The target is a GrpB family protein from the Terrabacteria group.

Target sequence: MTADYLQQVTLGAIEQQPTIQLVAADPTWPAQFAVEQRKIKQALGATALRIEHVGSTSIADLSAKPIIDILLLVPDAADEAVYVPQLTKAGYILRIREPDWHHHRMFRGTTRPLHIHVFSEGCSEAQQMLQFRDWLRHDTADRQWYRATKAELAAKEWPTMQAYADAKGPVVTAIKAHATTYFDHYNG

Starting minibinder: MDDDFSDYISEEALDKLFEKFPRLFPSKEMILRFYKIARERGEVTAGNFFDYLKKILASLHLLNWSY

Folding the sequences together gives this model.
Amino acid sequence: MTADYLQQVTLGAIEQQPTIQLVAADPTWPAQFAVEQRKIKQALGATALRIEHVGSTSIADLSAKPIIDILLLVPDAADEAVYVPQLTKAGYILRIREPDWHHHRMFRGTTRPLHIHVFSEGCSEAQQMLQFRDWLRHDTADRQWYRATKAELAAKEWPTMQAYADAKGPVVTAIKAHATTYFDHYNG
Amino acid sequence: MDDDFSDYISEEALDKLFEKFPRLFPSKEMILRFYKIARERGEVTAGNFFDYLKKILASLHLLNWSY
């Protein structure tokens, strides 16, 4: 089931038997994001409503695969004509198209390891990605739990990168719930 | 120290959970750590942990690359 879905939504070849390498937090990751943020803003202009550093490389003191995860909000992610050609011209490669899950698209980079996740403005999943980041920046216990989880999973062999990512799912979901609970108290 | 045996998950229960969720919990140690954290937060007891896990898994998306 999961493998069939991955093939259905992935554009191009799926790497078999990838090596999962976690590295210590690299202090240059924020600067690397800033370079890509300017490049995306240049390519999209007003269509890029928000460009945020997310995922593990956006959290200090957290080991991660050295992949810059970027959240890009556009007016309507289903309207590919207003962002896909422009990002492609800038050198990004469309790799994931999930029309039935928040109209999600994902691009990878060609000059550095990078994922751009595209959602529509107001998307609840995009809010959860930001809250997950902000919560793990704040909470040492959950940050340490996620670090240990990733280290344990990365020591195993996986048929695809997606299988590794899926195995993180229960812990990611629990941490997202912790983040939602925390930030809902501020919105009360 | 308050040692409430209802807080412990039995080896038999752990085996059953591991058999039920093998693709999402690749080790019994991960299930047990998950339980201990949820228990410490007051979210679960040994008696309702299975239902707790079902709620977590029902909300999963299959692609978690952004995390």

All structures and binding effects below come from computation, and none has been measured.

The first mutant pairs L62P with L63N. In the starting binder, L62 makes a backbone hydrogen bond to target Q162, and L63 rests against Y5, E98 and Q162. The predicted affinity conferred by the pair exceeds that of the starting design, so this becomes the current lead. P62 touches target M1, while N63 hydrogen-bonds to E98 and meets W101. Proline may stiffen the loop, and an amide plausibly suits the acidic E98, but their effects can't be separated.

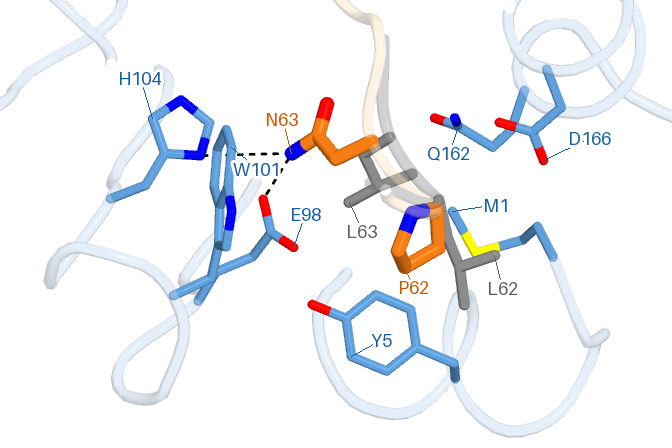
L62P and L63N near target M1, E98 and W101, with old side chains gray, new ones orange and target residues blue. Here and below, any dashes link polar atoms that lie close in one sampled model; only those that persist from model to model count as bonds in the text.

Next, P62I and N63S replace those same residues, which touch target M1 and E98/W101 respectively. Carrying them, the binder is predicted to bind worse than the current lead. I62 reaches more of the target, adding Y5, E98 and Q162, but S63 keeps only W101. Losing the proline's rigidity or the amide's hydrogen bond may outweigh the extra packing.

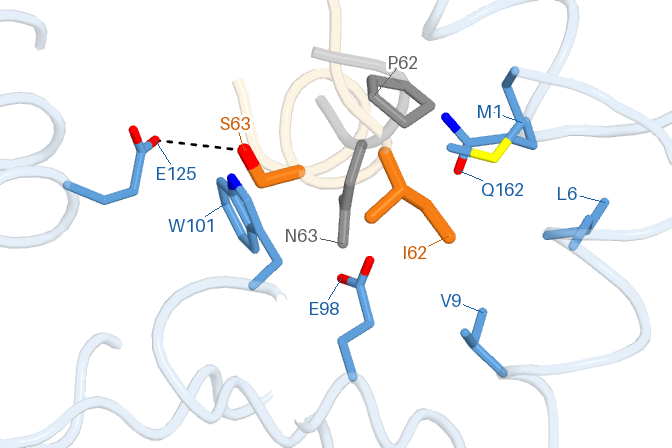
P62I and N63S near target M1, E98, W101 and Q162.

L60F and H61F alter the same loop, where L60 lies on target G169 and P170 and H61 hydrogen-bonds to W101. Predicted binding worsens sharply. The new rings merely graze D166 and T173. Phenylalanine cannot replace histidine's hydrogen bond, and the bulkier pair probably fits poorly.

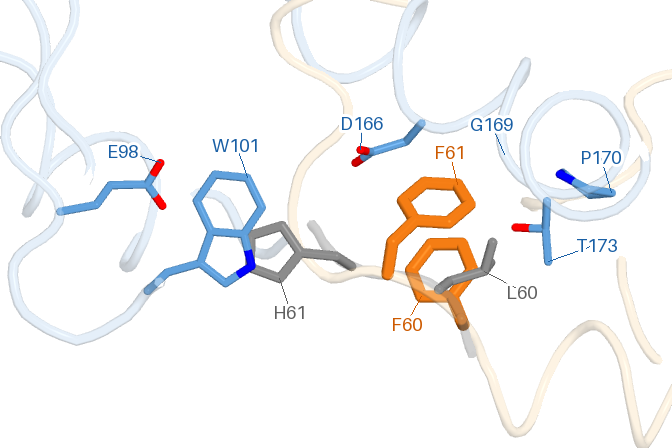
L60F and H61F with target W101, D166, P170 and T173.

L24F and W65D change separate loops. L24 touches target P170, while W65 sits among L6, I96, H104, H117 and Q162. The computed affinity far exceeds that of the current lead, and both mutations are carried forward. F24 covers D166 as well as P170, and the binder's neighboring R23 gains a salt bridge to D166. D65 pairs with target K65 and hydrogen-bonds to H115, despite the like charge of D69 nearby. Either site could supply the gain.

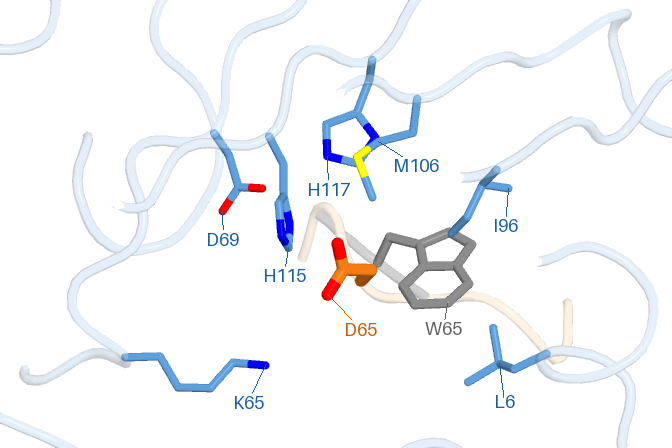
W65D among target K65, D69, I96 and H115.

E43G removes a side chain that hydrogen-bonds to target H178, and P62Y replaces the proline now resting on Y5. This mutant is expected to bind far worse than the current lead. G43 has no lasting contact, and Y62 spreads over target M1, Y5 and L6. The binder also loses its R41 bond to H178 and its H61 bond to W101, so the damage may come from disturbed neighbors.

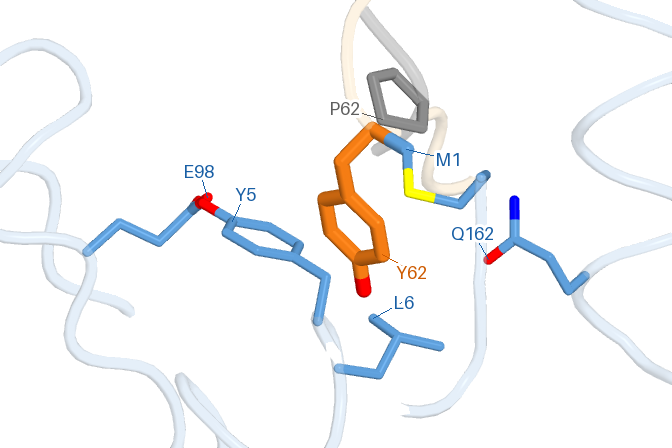
P62Y beside target M1, Y5 and L6.

F25Y and N64Y both introduce tyrosine. F25 sits on target P170, and N64 forms hydrogen bonds with the A165 backbone and K168. Modelled binding worsens greatly. The binder shifts, leaving Y25 with only glancing contacts and Y64 over by target I96, E98 and H104. Binder F24 also leaves P170, so the new packing seems to come at the expense of the original fit.

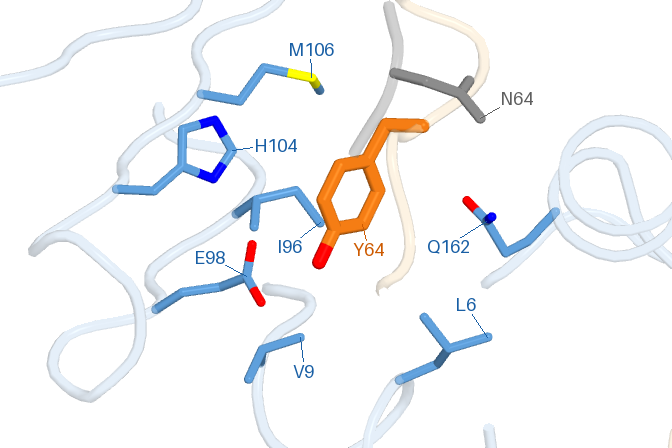
N64Y near target I96, E98 and H104, with the old binder overlaid on the new pose.

R23Y replaces the salt bridge partner of target D166. With it comes Y67I, at the terminal residue that nestles against M129, F132, V172 and K176 and hydrogen-bonds to E125. The predicted affinity trails the current lead's by a wide margin. Y23 finds W158 and A167, but I67 holds on to nothing. Isoleucine lacks both the ring and the hydroxyl that this site appears to favor.

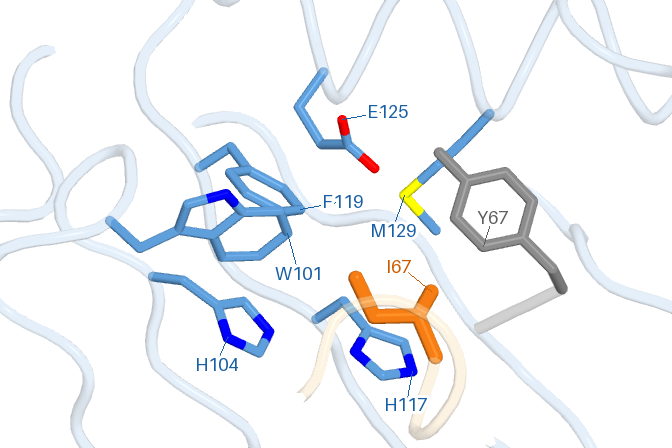
Y67I with target E125 and M129, the old binder superimposed on the new pose.

P62Y returns alongside S66K. P62 touches target Y5 and Q162, and S66 lies against H117 and M129. With these two, the binder is predicted to bind worse than the current lead. Y62 adds T2 and L6, and K66 forms a salt bridge with E125, but binder N63 loses Y5 and L6. The tyrosine may simply be displacing its neighbor.

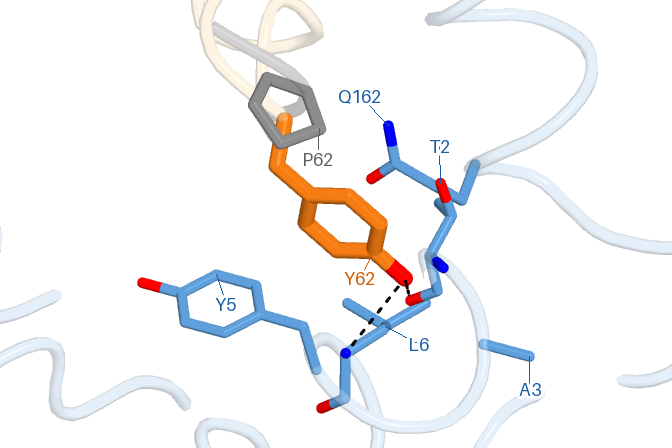
P62Y against target T2, Y5, L6 and Q162.

Y52H changes a helix residue that only brushes target A174, while D65W gives up the links to K65 and H115 to restore tryptophan. Computed binding holds, and the current lead stays. H52 has no steady partner, and W65 settles among target L6, I14, I96, M106 and M161. Position 65 apparently accepts either polar bonding or hydrophobic packing, which suggests that L24F supplied much of the earlier gain.

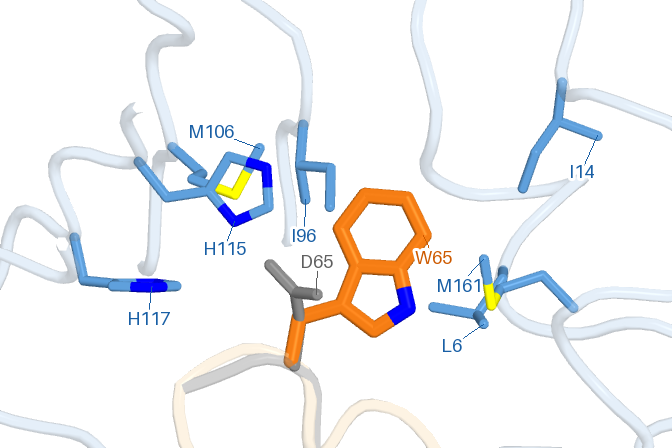
D65W among target L6, I14, I96, M106 and M161.

R23E and Y67R revisit the arginine paired with target D166 and the tyrosine lodged by M129 and F132. The expected affinity falls far below the current lead's. The binder docks differently, with E23 skimming P170 and R67 pairing with E98. An acid at 23 would face a like charge at D166, and arginine is probably a poor match for the tyrosine's largely hydrophobic site.

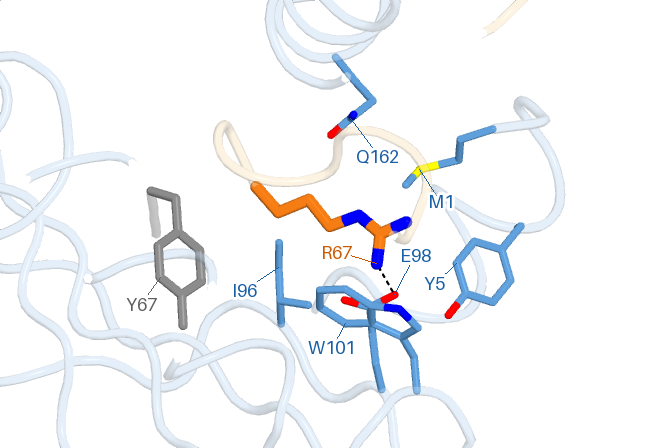
Y67R near target M1 and E98, with the old binder placed on the new pose.

N63I and N64Y replace adjacent asparagines, one bonded to target E98 and the other to A165 and K168. Carrying both, the binder is modelled to bind much worse than the current lead. I63 hardly reaches the target, Y64 touches only I96, and binder D65 loses its bond to H115. Small polar side chains likely help hold this stretch in place.

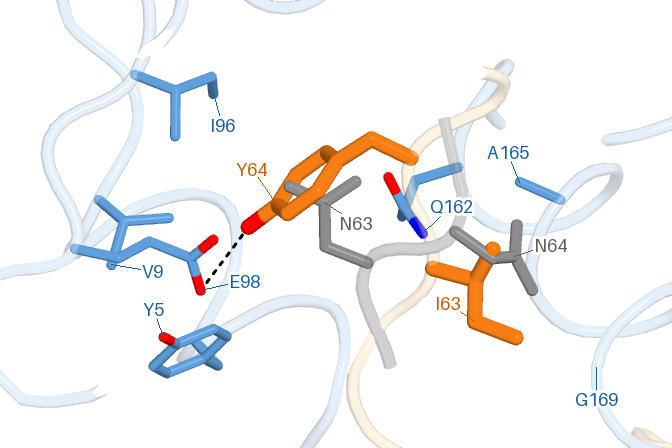
N63I and N64Y with target I96, E98, Q162 and A165.

R33Q and D65N each remove a salt bridge, from helical R33 to target E152 and from D65 to target K65. Predicted binding holds, leaving the current lead in place. Both amides make only faint contact, Q33 with W145 and N65 around D69. Neither bridge looks essential, although relieving repulsion from D69 could offset some loss.

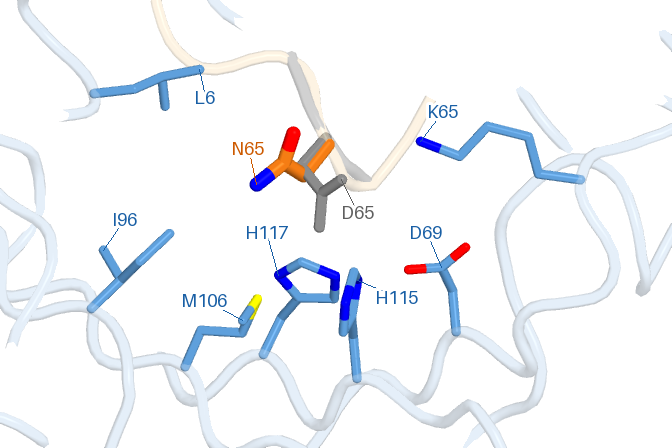
D65N near target K65, D69 and H115.

F34L shrinks a helix residue that spans target W145, P170, V171 and A174, and E43G again removes a bond to H178. The computed affinity roughly equals that of the current lead, which is kept. L34 retains only W145, and G43 has no stable contact. A smaller hydrophobe seems sufficient at 34, and the tolerance of E43G here points toward P62Y as the problem in their earlier pairing.

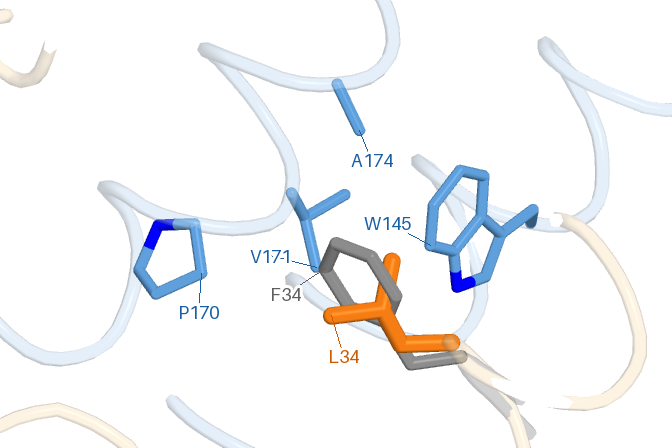
F34L with target W145, P170, V171 and A174.

R23S and L57A trim residues that contact target D166 and P170, respectively. The resulting binder is expected to bind worse than the current lead. S23 barely reaches W158 and A167, A57 loses its contact, and binder P26 slips off W158 and A167. Either loss could matter. The drop is milder than when R23 and Y67 change together, hinting that Y67 accounts for much of those declines.

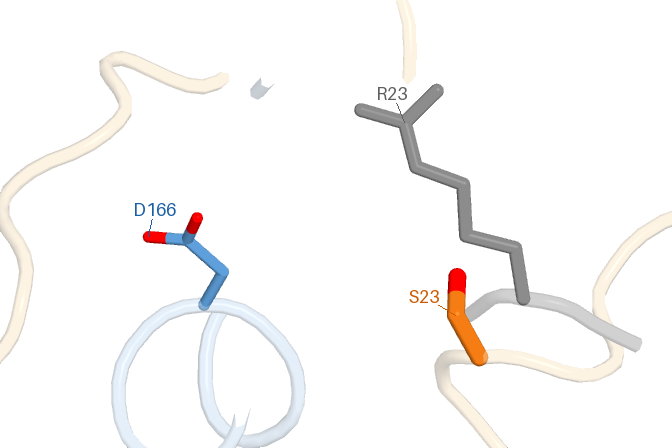
R23S beside target D166.

F25Y adds a hydroxyl to the ring on target P170, while E43M replaces the glutamate bonded to H178. Predicted binding worsens markedly. M43 lies against W145 and H178, but Y25 loses steady contact and binder F24 again leaves P170. Since both F25Y mutants show that loss, the hydroxyl may be unsettling this loop.

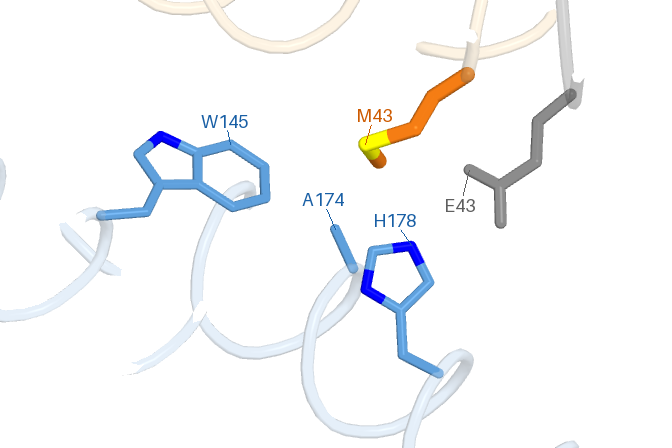
E43M next to target W145 and H178.

I56V shortens a helix residue on target P170, T173 and A174, and S66P replaces the serine by H117 and M129. The modelled affinity about matches the current lead's, so neither is adopted. V56 gives up only A174, and P66 keeps both of serine's partners. The serine hydroxyl therefore seems dispensable.

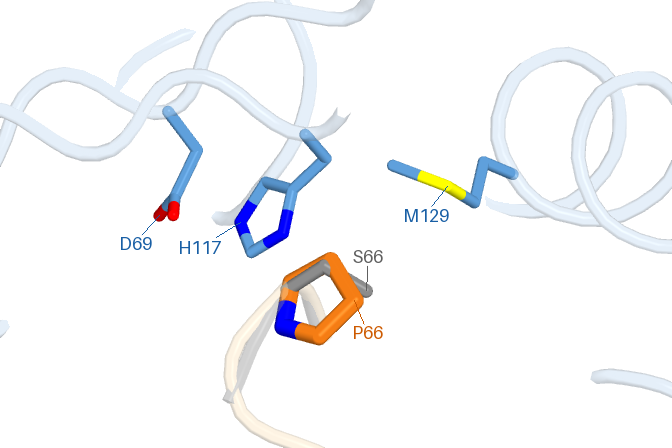
S66P beside target H117 and M129.

P26V alters the loop proline set against target L153, K156, W158 and A167, and M30K changes a helix residue on E152 and L153. Carrying these, the binder is predicted to bind far worse than the current lead. No reliable pose emerges, so contacts can't explain the result. Lost loop rigidity or a charge against L153 are possible causes.

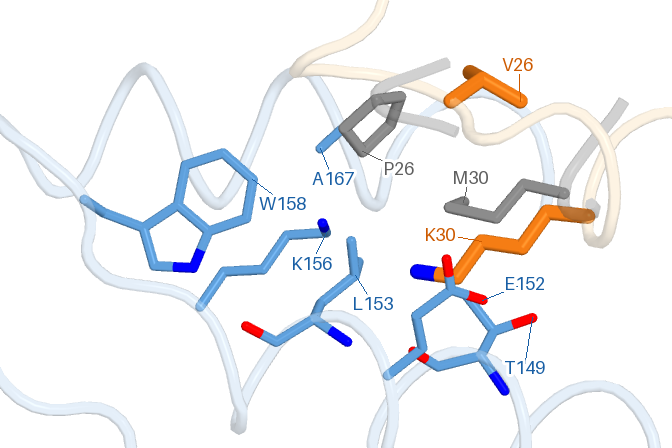
P26V and M30K near target E152, L153 and W158, with the mutant overlaid on the earlier design's pose.

F34N and S66N put amides where F34 covers target W145 and P170 and where S66 meets H117 and M129. Computed binding worsens severely, and the binder cannot be placed with confidence. Given that leucine is tolerated at 34, losing hydrophobic character there is a reasonable guess, though S66N may contribute.

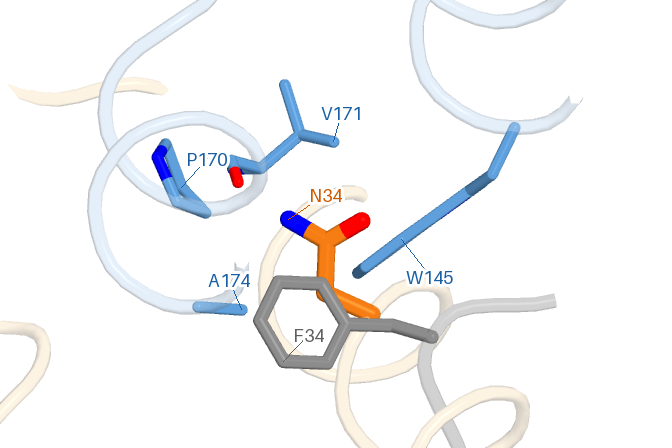
F34N with target W145, P170, V171 and A174.

The best design overall carries L24F, L62P, L63N and W65D. It has a confidently modelled interface and is predicted to bind far better than the starting binder.

Final sequence: MDDDFSDYISEEALDKLFEKFPRFFPSKEMILRFYKIARERGEVTAGNFFDYLKKILASLHPNNDSY

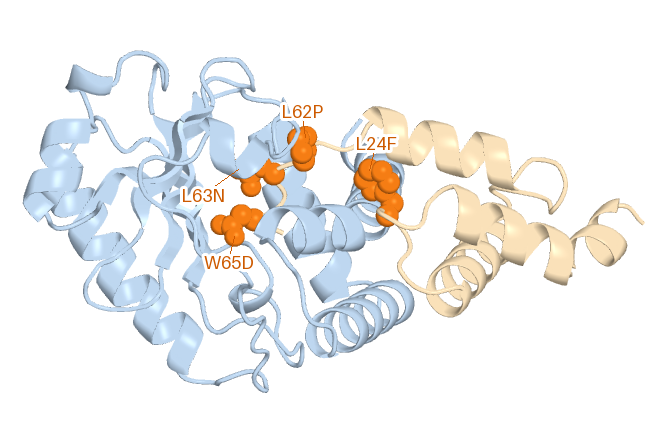
The final complex, with the target pale blue, the binder pale orange and side chains that differ from the start as orange spheres.

The predictions favor hydrophobic cover for the target surface around W145, L153 and P170, supplied by binder F24, F25, P26, M30, L57 and phenylalanine or leucine at 34, with R23 facing target D166. In the binder's tail they favor L60, H61 and P62, then small hydrogen-bonding residues at 63 and 64 for target E98 and A165. Y67 appears to anchor the end, offering its ring to target M129 and F132 and a hydrogen bond to E125.

There is room to vary binder positions 33, 43, 52, 56 and 65, and 66 accepts proline. The predictions argue against tyrosine at 25, 62 or 64, phenylalanines at 60 and 61, polar residues at 30 or 34, and replacing Y67. Because every mutation was tested in a pair, these preferences remain inferences about individual positions.